A methionine on a helix of the target, a histidine kinase from Alcaligenaceae, offers its flexible, nonpolar side chain to the binder. The binder is a 67-residue miniprotein with two helices joined by a loop.

Target sequence: MPSFNRMAKDLRQAEADRELMLAGISHDLCTPLARMRLEIEMSGVSEDARQAIDEDLGQIDHSIGQLMEYARPAGTLPQLATDISSVLAELYERERSHTASLGGELEASIDPGLRARITALDLKRIVSNLIENARRYGRSSDGLAHLAISVHSEGNILAIEVADRGPGIAPEEVDRLLRPFSRGEAARTGVSGAGLGLAIVERLLKHVGGSLRMLPRQGGGLIARIELPKAKFRNYQLDSENQ

Starting binder: SLREKAEEAYRELIRAYRKFIDAFSSGKIPFGSPESEEEIAKFAQNLISRLAELRKLLPKYREEKAR

The structures, and whether each mutation helps or hurts binding, come from computation, and no experiment has checked them. Each mutant is made from, and compared with, the best design so far, called the template.

## Mutant 1: Y17Q, R18E

Y17Q with R18E comes out behind in the prediction. In the template, Y17 on binder helix 1 lies against target Q59, I60 and S63 and hydrogen-bonds to S63, while binder R18 only grazes target D56. The mutant cannot be placed reliably. Losing the ring may cost packing, and glutamate may repel D56, but the two effects cannot be separated.

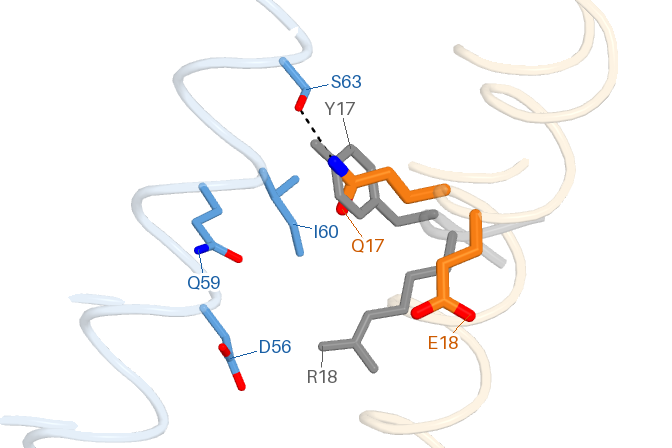
Y17Q and R18E near target D56, Q59, I60 and S63, with old side chains in gray, new ones in orange and target residues in blue. Here and below, any dashes link polar atoms that lie close in one sampled model; only those that persist from model to model count as bonds in the text.

## Mutant 2: S25A

S25A leaves predicted binding about level. Binder S25, late in helix 1, touches target F181 and hydrogen-bonds to R179 through backbone. Alanine keeps the backbone, which may explain the tolerance, though its placement is uncertain. The template stays.

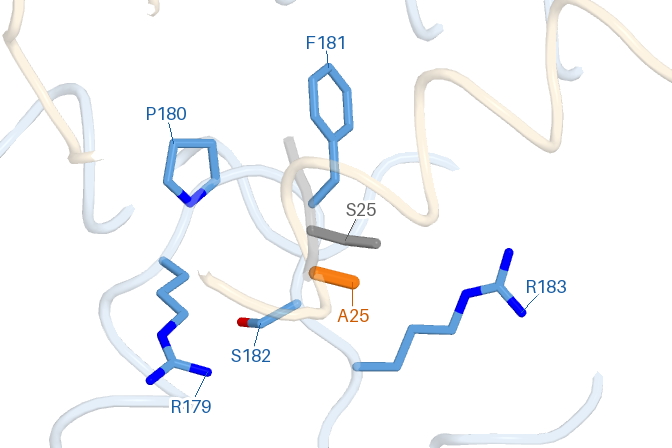
S25A beside target R179 through R183.

## Mutant 3: F24L, R62V

The F24L, R62V mutant is predicted to bind worse. F24 on binder helix 1 rests on target F181, and R62 on helix 2 reaches target S43. Both replacements are smaller and may fall short of these partners, but no dependable model of the complex emerges.

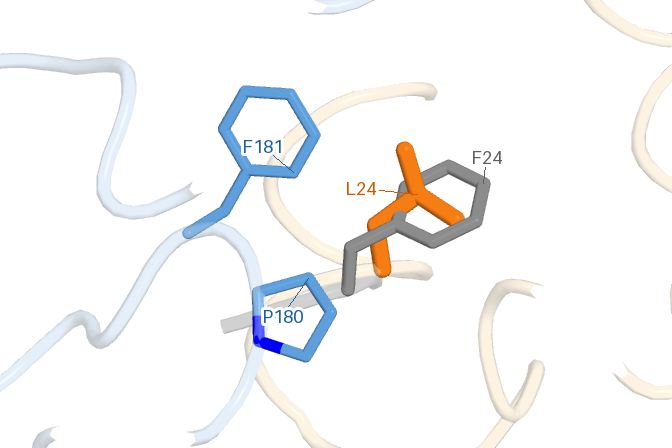
F24L beside target P180 and F181.

## Mutant 4: Y10V, I14Y

With Y10V and I14Y, the design falls behind in the prediction. On binder helix 1, Y10 meets target I53 and hydrogen-bonds to D56, which I14 also touches. Valine cannot make that side-chain bond, and a tyrosine one turn along may not replace it. The new contacts are unresolved.

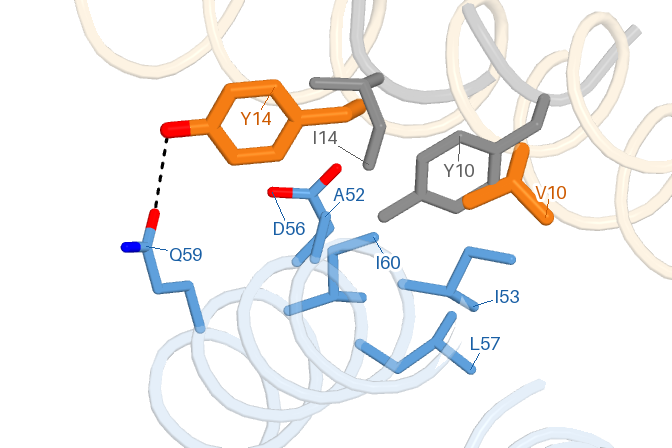
Y10V and I14Y facing target A52, I53, D56, L57, Q59 and I60.

## Mutant 5: G32E, L58K

G32E plus L58K gives worse predicted binding. G32 in the binder loop brushes target Y70, and L58 on helix 2 sits against target M36 and I40. A charge on that nonpolar patch could be costly, as could losing the glycine's flexibility. Without a trustworthy pose, neither can be singled out.

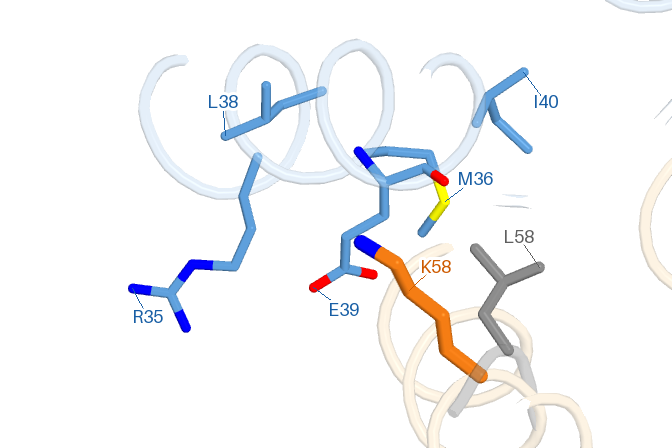
L58K near target M36, E39 and I40, with the mutant laid onto the template's pose.

## Mutant 6: E37K, K65L

The prediction puts E37K with K65L behind the template. On binder helix 2, E37 contacts target R18, while K65 hardly reaches target G44. Lysine at 37 would face a like charge, a plausible penalty, although the mutant's position on the target is unclear.

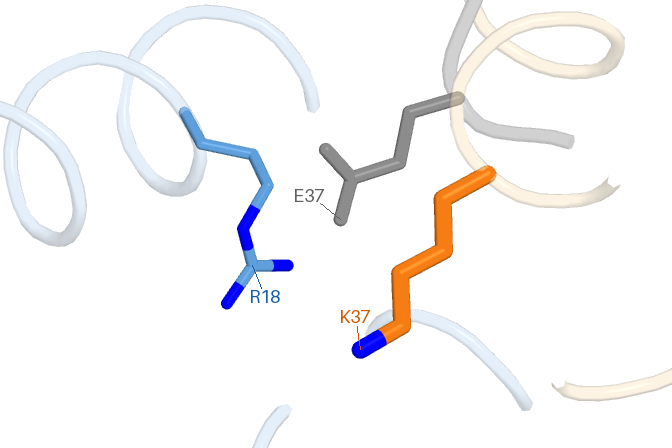
E37K beside target R18.

## Mutant 7: F31L, L54M

F31L with L54M comes out ahead in the prediction. In the binder loop, F31 touches target L67, Y70, P180 and L196, and leucine keeps all but L67. On helix 2, M54 rests on target M36 as L54 did, and binder Y61 gains contact with target V45. Either new side chain may fit its nonpolar surroundings more comfortably. Both mutations enter the template.

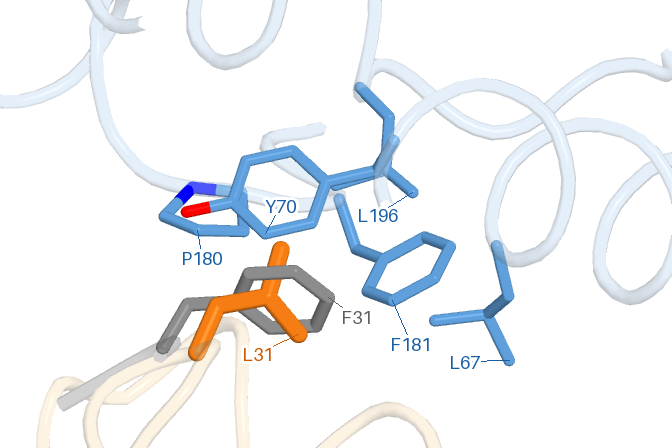
F31L among target L67, Y70, P180, F181 and L196.

## Mutant 8: Y10F, L51M

Together, Y10F and L51M are predicted to bind worse. Phenylalanine lacks the hydroxyl that binder Y10 offers target D56. L51, in the middle of helix 2, nestles against target P32, L33 and M36, where methionine may fit less well. The mutant has no reliable pose, but this is the second setback to involve losing the Y10 hydroxyl.

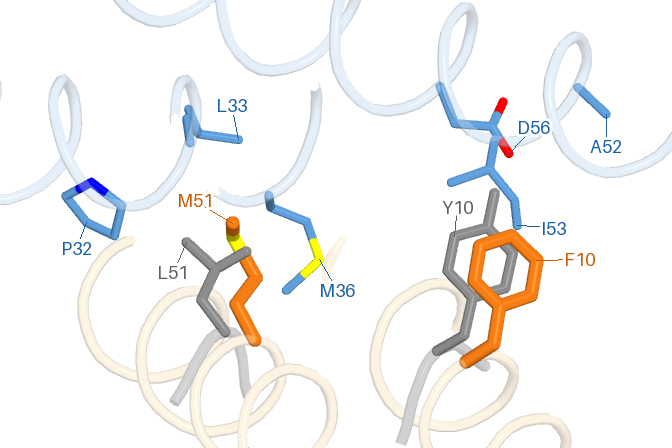
L51M and Y10F near target P32, L33, M36, I53 and D56, with the mutant laid onto the template's pose.

## Mutant 9: L13H, R55A

L13H combined with R55A lands far behind in the prediction. L13 on binder helix 1 lightly touches target L57 and I60. R55 on helix 2 lies along target R35 and M36 and forms a salt bridge with E39, despite sharing R35's charge. Alanine gives up the bulk and the bridge, and histidine may unsettle a nonpolar spot. No credible pose distinguishes these explanations.

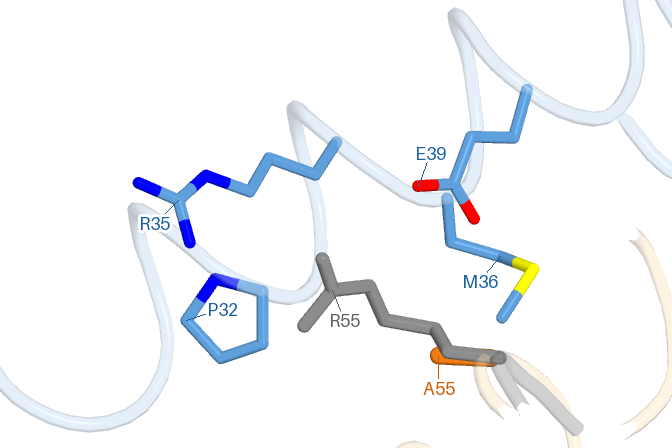
R55A near target P32, R35, M36 and E39, with the mutant laid onto the template's pose.

## Mutant 10: R55I

R55I alone is predicted to bind better. Isoleucine packs against target P32 and R35, ending both the repulsion from R35 and this position's bridge to E39. Binder R62 now pairs with E39, P59 touches it, and I48 reaches target D28, while Y61 leaves target V45. Alanine would also have removed the repulsion, so either bulk matters here or L13H caused that setback. R55I is carried forward.

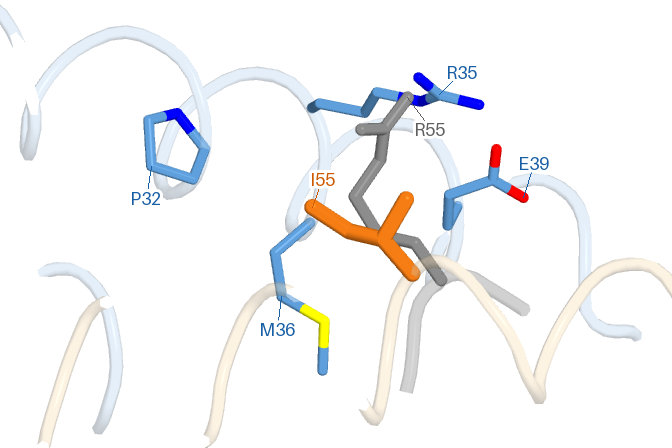
R55I beside target P32, R35, M36 and E39.

## Mutant 11: I48T

I48T moves the design ahead in the prediction. I48 on binder helix 2 presses on target D28 and L29, whereas threonine only skims L29. Contact alone does not explain the gain, though a smaller, polar residue may be a better neighbor for the aspartate. This mutant becomes the template.

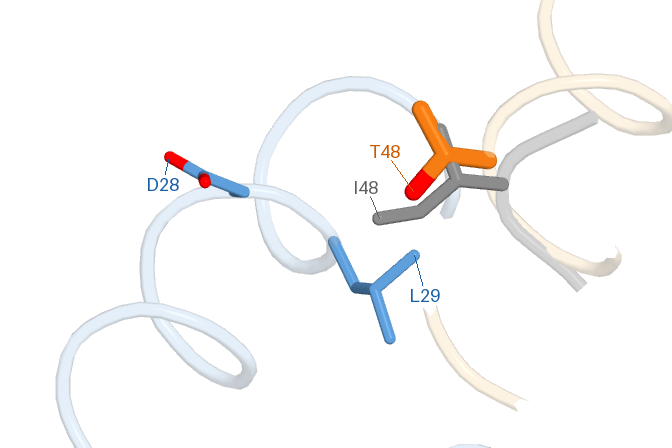
I48T next to target D28 and L29.

## Mutant 12: A52D, P59K

Predicted binding is far better with A52D and P59K, both on binder helix 2. A52 has no steady partner, and D52 just reaches target P32. K59 contacts target E39 as P59 did, but adds a complementary charge and removes a proline that probably strains the helix. Farther away, binder I21 and F24 settle on target L67, the I29 backbone bonds to target Y70, and A44 loses target I25. Both mutations are kept, with their separate shares unknown.

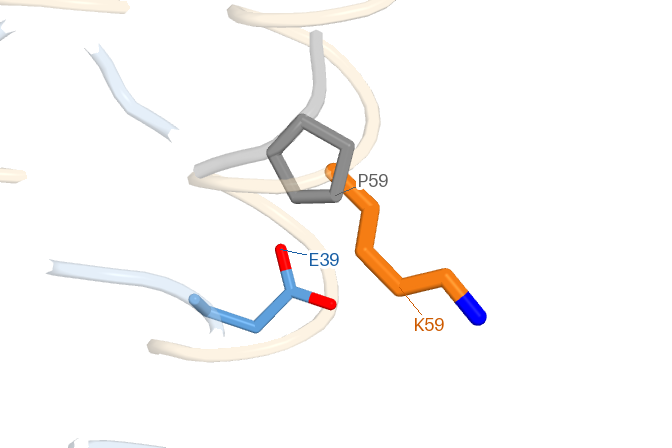
P59K beside target E39, with the old binder laid onto the new pose.

## Mutant 13: L31F, K65R

L31F with K65R is predicted to bind far worse. By now, binder L31 sits among target Y70, P73, I200, R203 and L204. Phenylalanine returns to L67, Y70, P180 and L196, and the binder shifts: I21 and F24 trade target L67 for F181. R65 gains a hydrogen bond to the backbone of target S43, which K65 scarcely touched. The ring may not suit the leucine's niche, in keeping with mutant 7, though neither mutant isolates it.

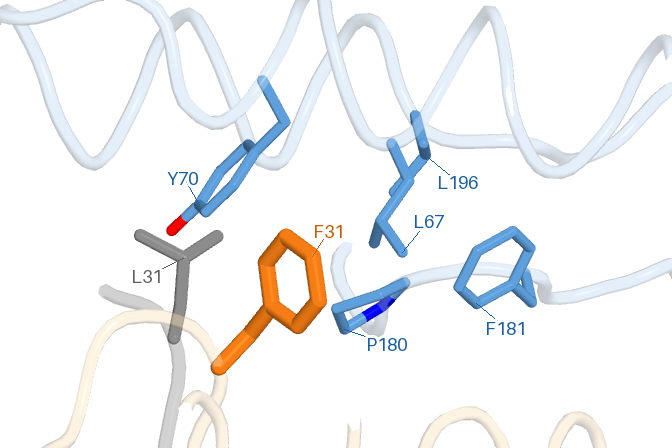
L31F near target L67, Y70, P180, F181 and L196, with the old binder laid onto the new pose.

## Mutant 14: Y17K

Y17K drops far behind in the prediction. Lysine still touches target I60 and gains a salt bridge to D56 and a hydrogen bond to Q59, but gives up the tyrosine's packing and hydrogen bond at S63. The binder loop suffers too: L31 loses target P73 and I200, and G32 its backbone bond to Y70. The ring seems to seat the binder in a way that new polar contacts cannot.

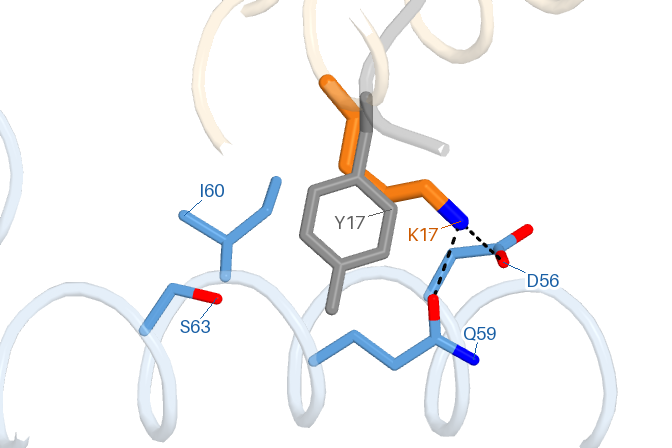
Y17K among target D56, Q59, I60 and S63.

## Mutant 15: S26V

For S26V, predicted binding is far worse. Neither serine nor valine, at the end of binder helix 1, holds a target contact, so direct interactions do not explain this. Branched valine may disturb the turn into the loop. The binder shifts, with I21 and F24 again leaving target L67 for F181.

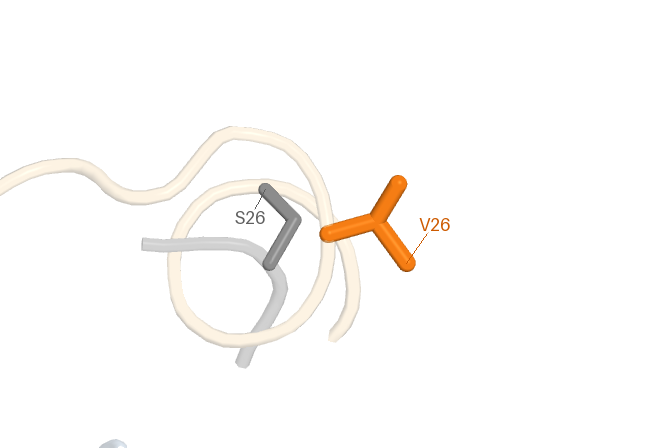
S26V, with the old binder laid onto the new pose and no target residue close enough to draw.

## Mutant 16: G32E, K59N

G32E paired with K59N comes out far behind in the prediction. Binder G32 makes a backbone-to-backbone hydrogen bond with target Y70. Glutamate instead packs and hydrogen-bonds there and forms a salt bridge with target R203, while N59 nearly loses the contact K59 had with target E39. Helix 1 again slides toward target F181. Both G32E mutants fare poorly, hinting that the loop needs glycine, but each carries a second mutation.

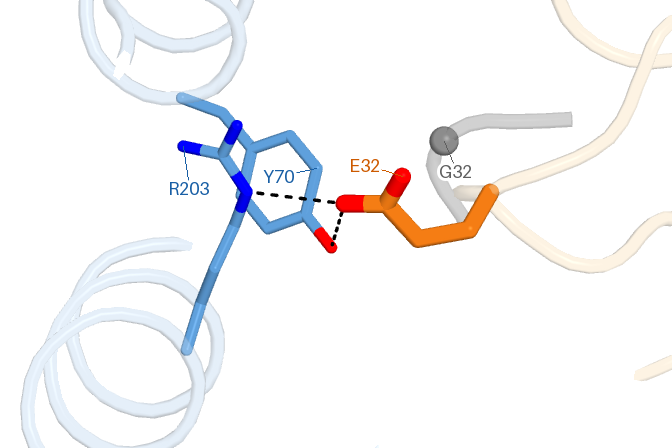
G32E beside target Y70 and R203, with the old binder laid onto the new pose.

## Mutant 17: I21H

I21H is predicted to bind far worse. I21 on binder helix 1 fits against target S63, L67 and L196, whereas histidine finds no lasting partner. Binder A44 regains target I25, but F24 loses L67 and Y70, and I29 its bond to Y70. A polar ring probably suits this leucine-lined spot poorly.

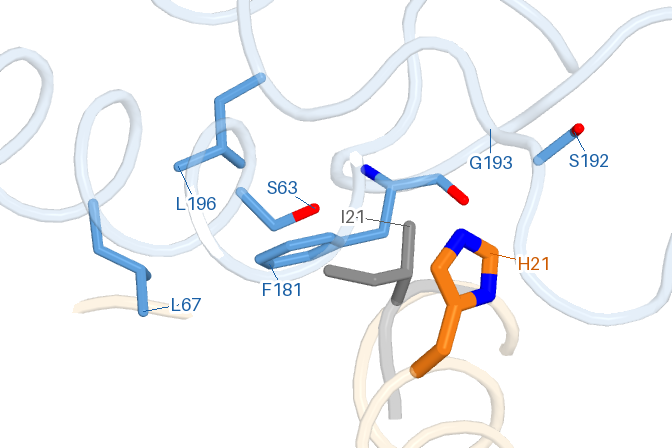
I21H near target S63, L67, F181, S192, G193 and L196.

## What the target wants

The best design is mutant 12, which carries F31L, I48T, A52D, L54M, R55I and P59K. It is predicted to bind far better than the start, with a confidently modelled interface.

Final binder: SLREKAEEAYRELIRAYRKFIDAFSSGKIPLGSPESEEEIAKFAQNLTSRLDEMIKLLKKYREEKAR

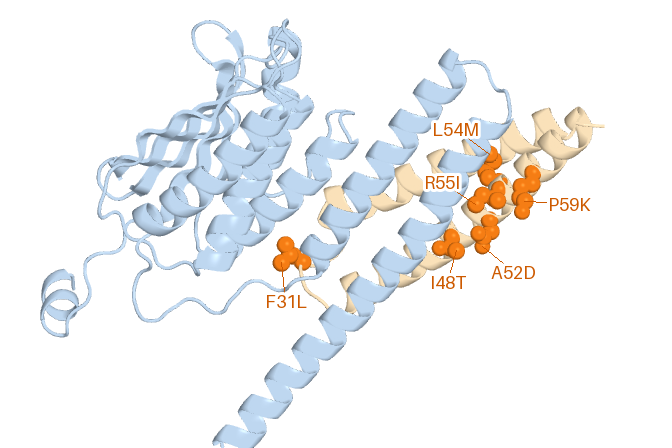
The final complex, with the target in pale blue, the binder in pale orange and side chains that differ from the start as orange spheres.

On binder helix 1, the predictions favor tyrosine at 17 against target I60 and S63, and nonpolar I21 and F24 on target L67. With less certainty, they favor Y10 bonded to target D56. In the loop they favor leucine at 31 near target Y70 and I200, and probably glycine at 32.

On helix 2, the favored arrangement surrounds target M36 with nonpolar residues at 51, 54, 55 and 58. Charges complement the edges, with binder E37 at target R18 and K59 and R62 at target E39, and threonine is preferred to isoleucine at 48.

The predictions argue against lysine at 17, histidine at 21, valine at 26, arginine at 55 facing target R35, and possibly proline at 59. New salt bridges do not make up for a disturbed loop, and late mutants that move helix 1 from target L67 toward F181 all come out far behind in the prediction.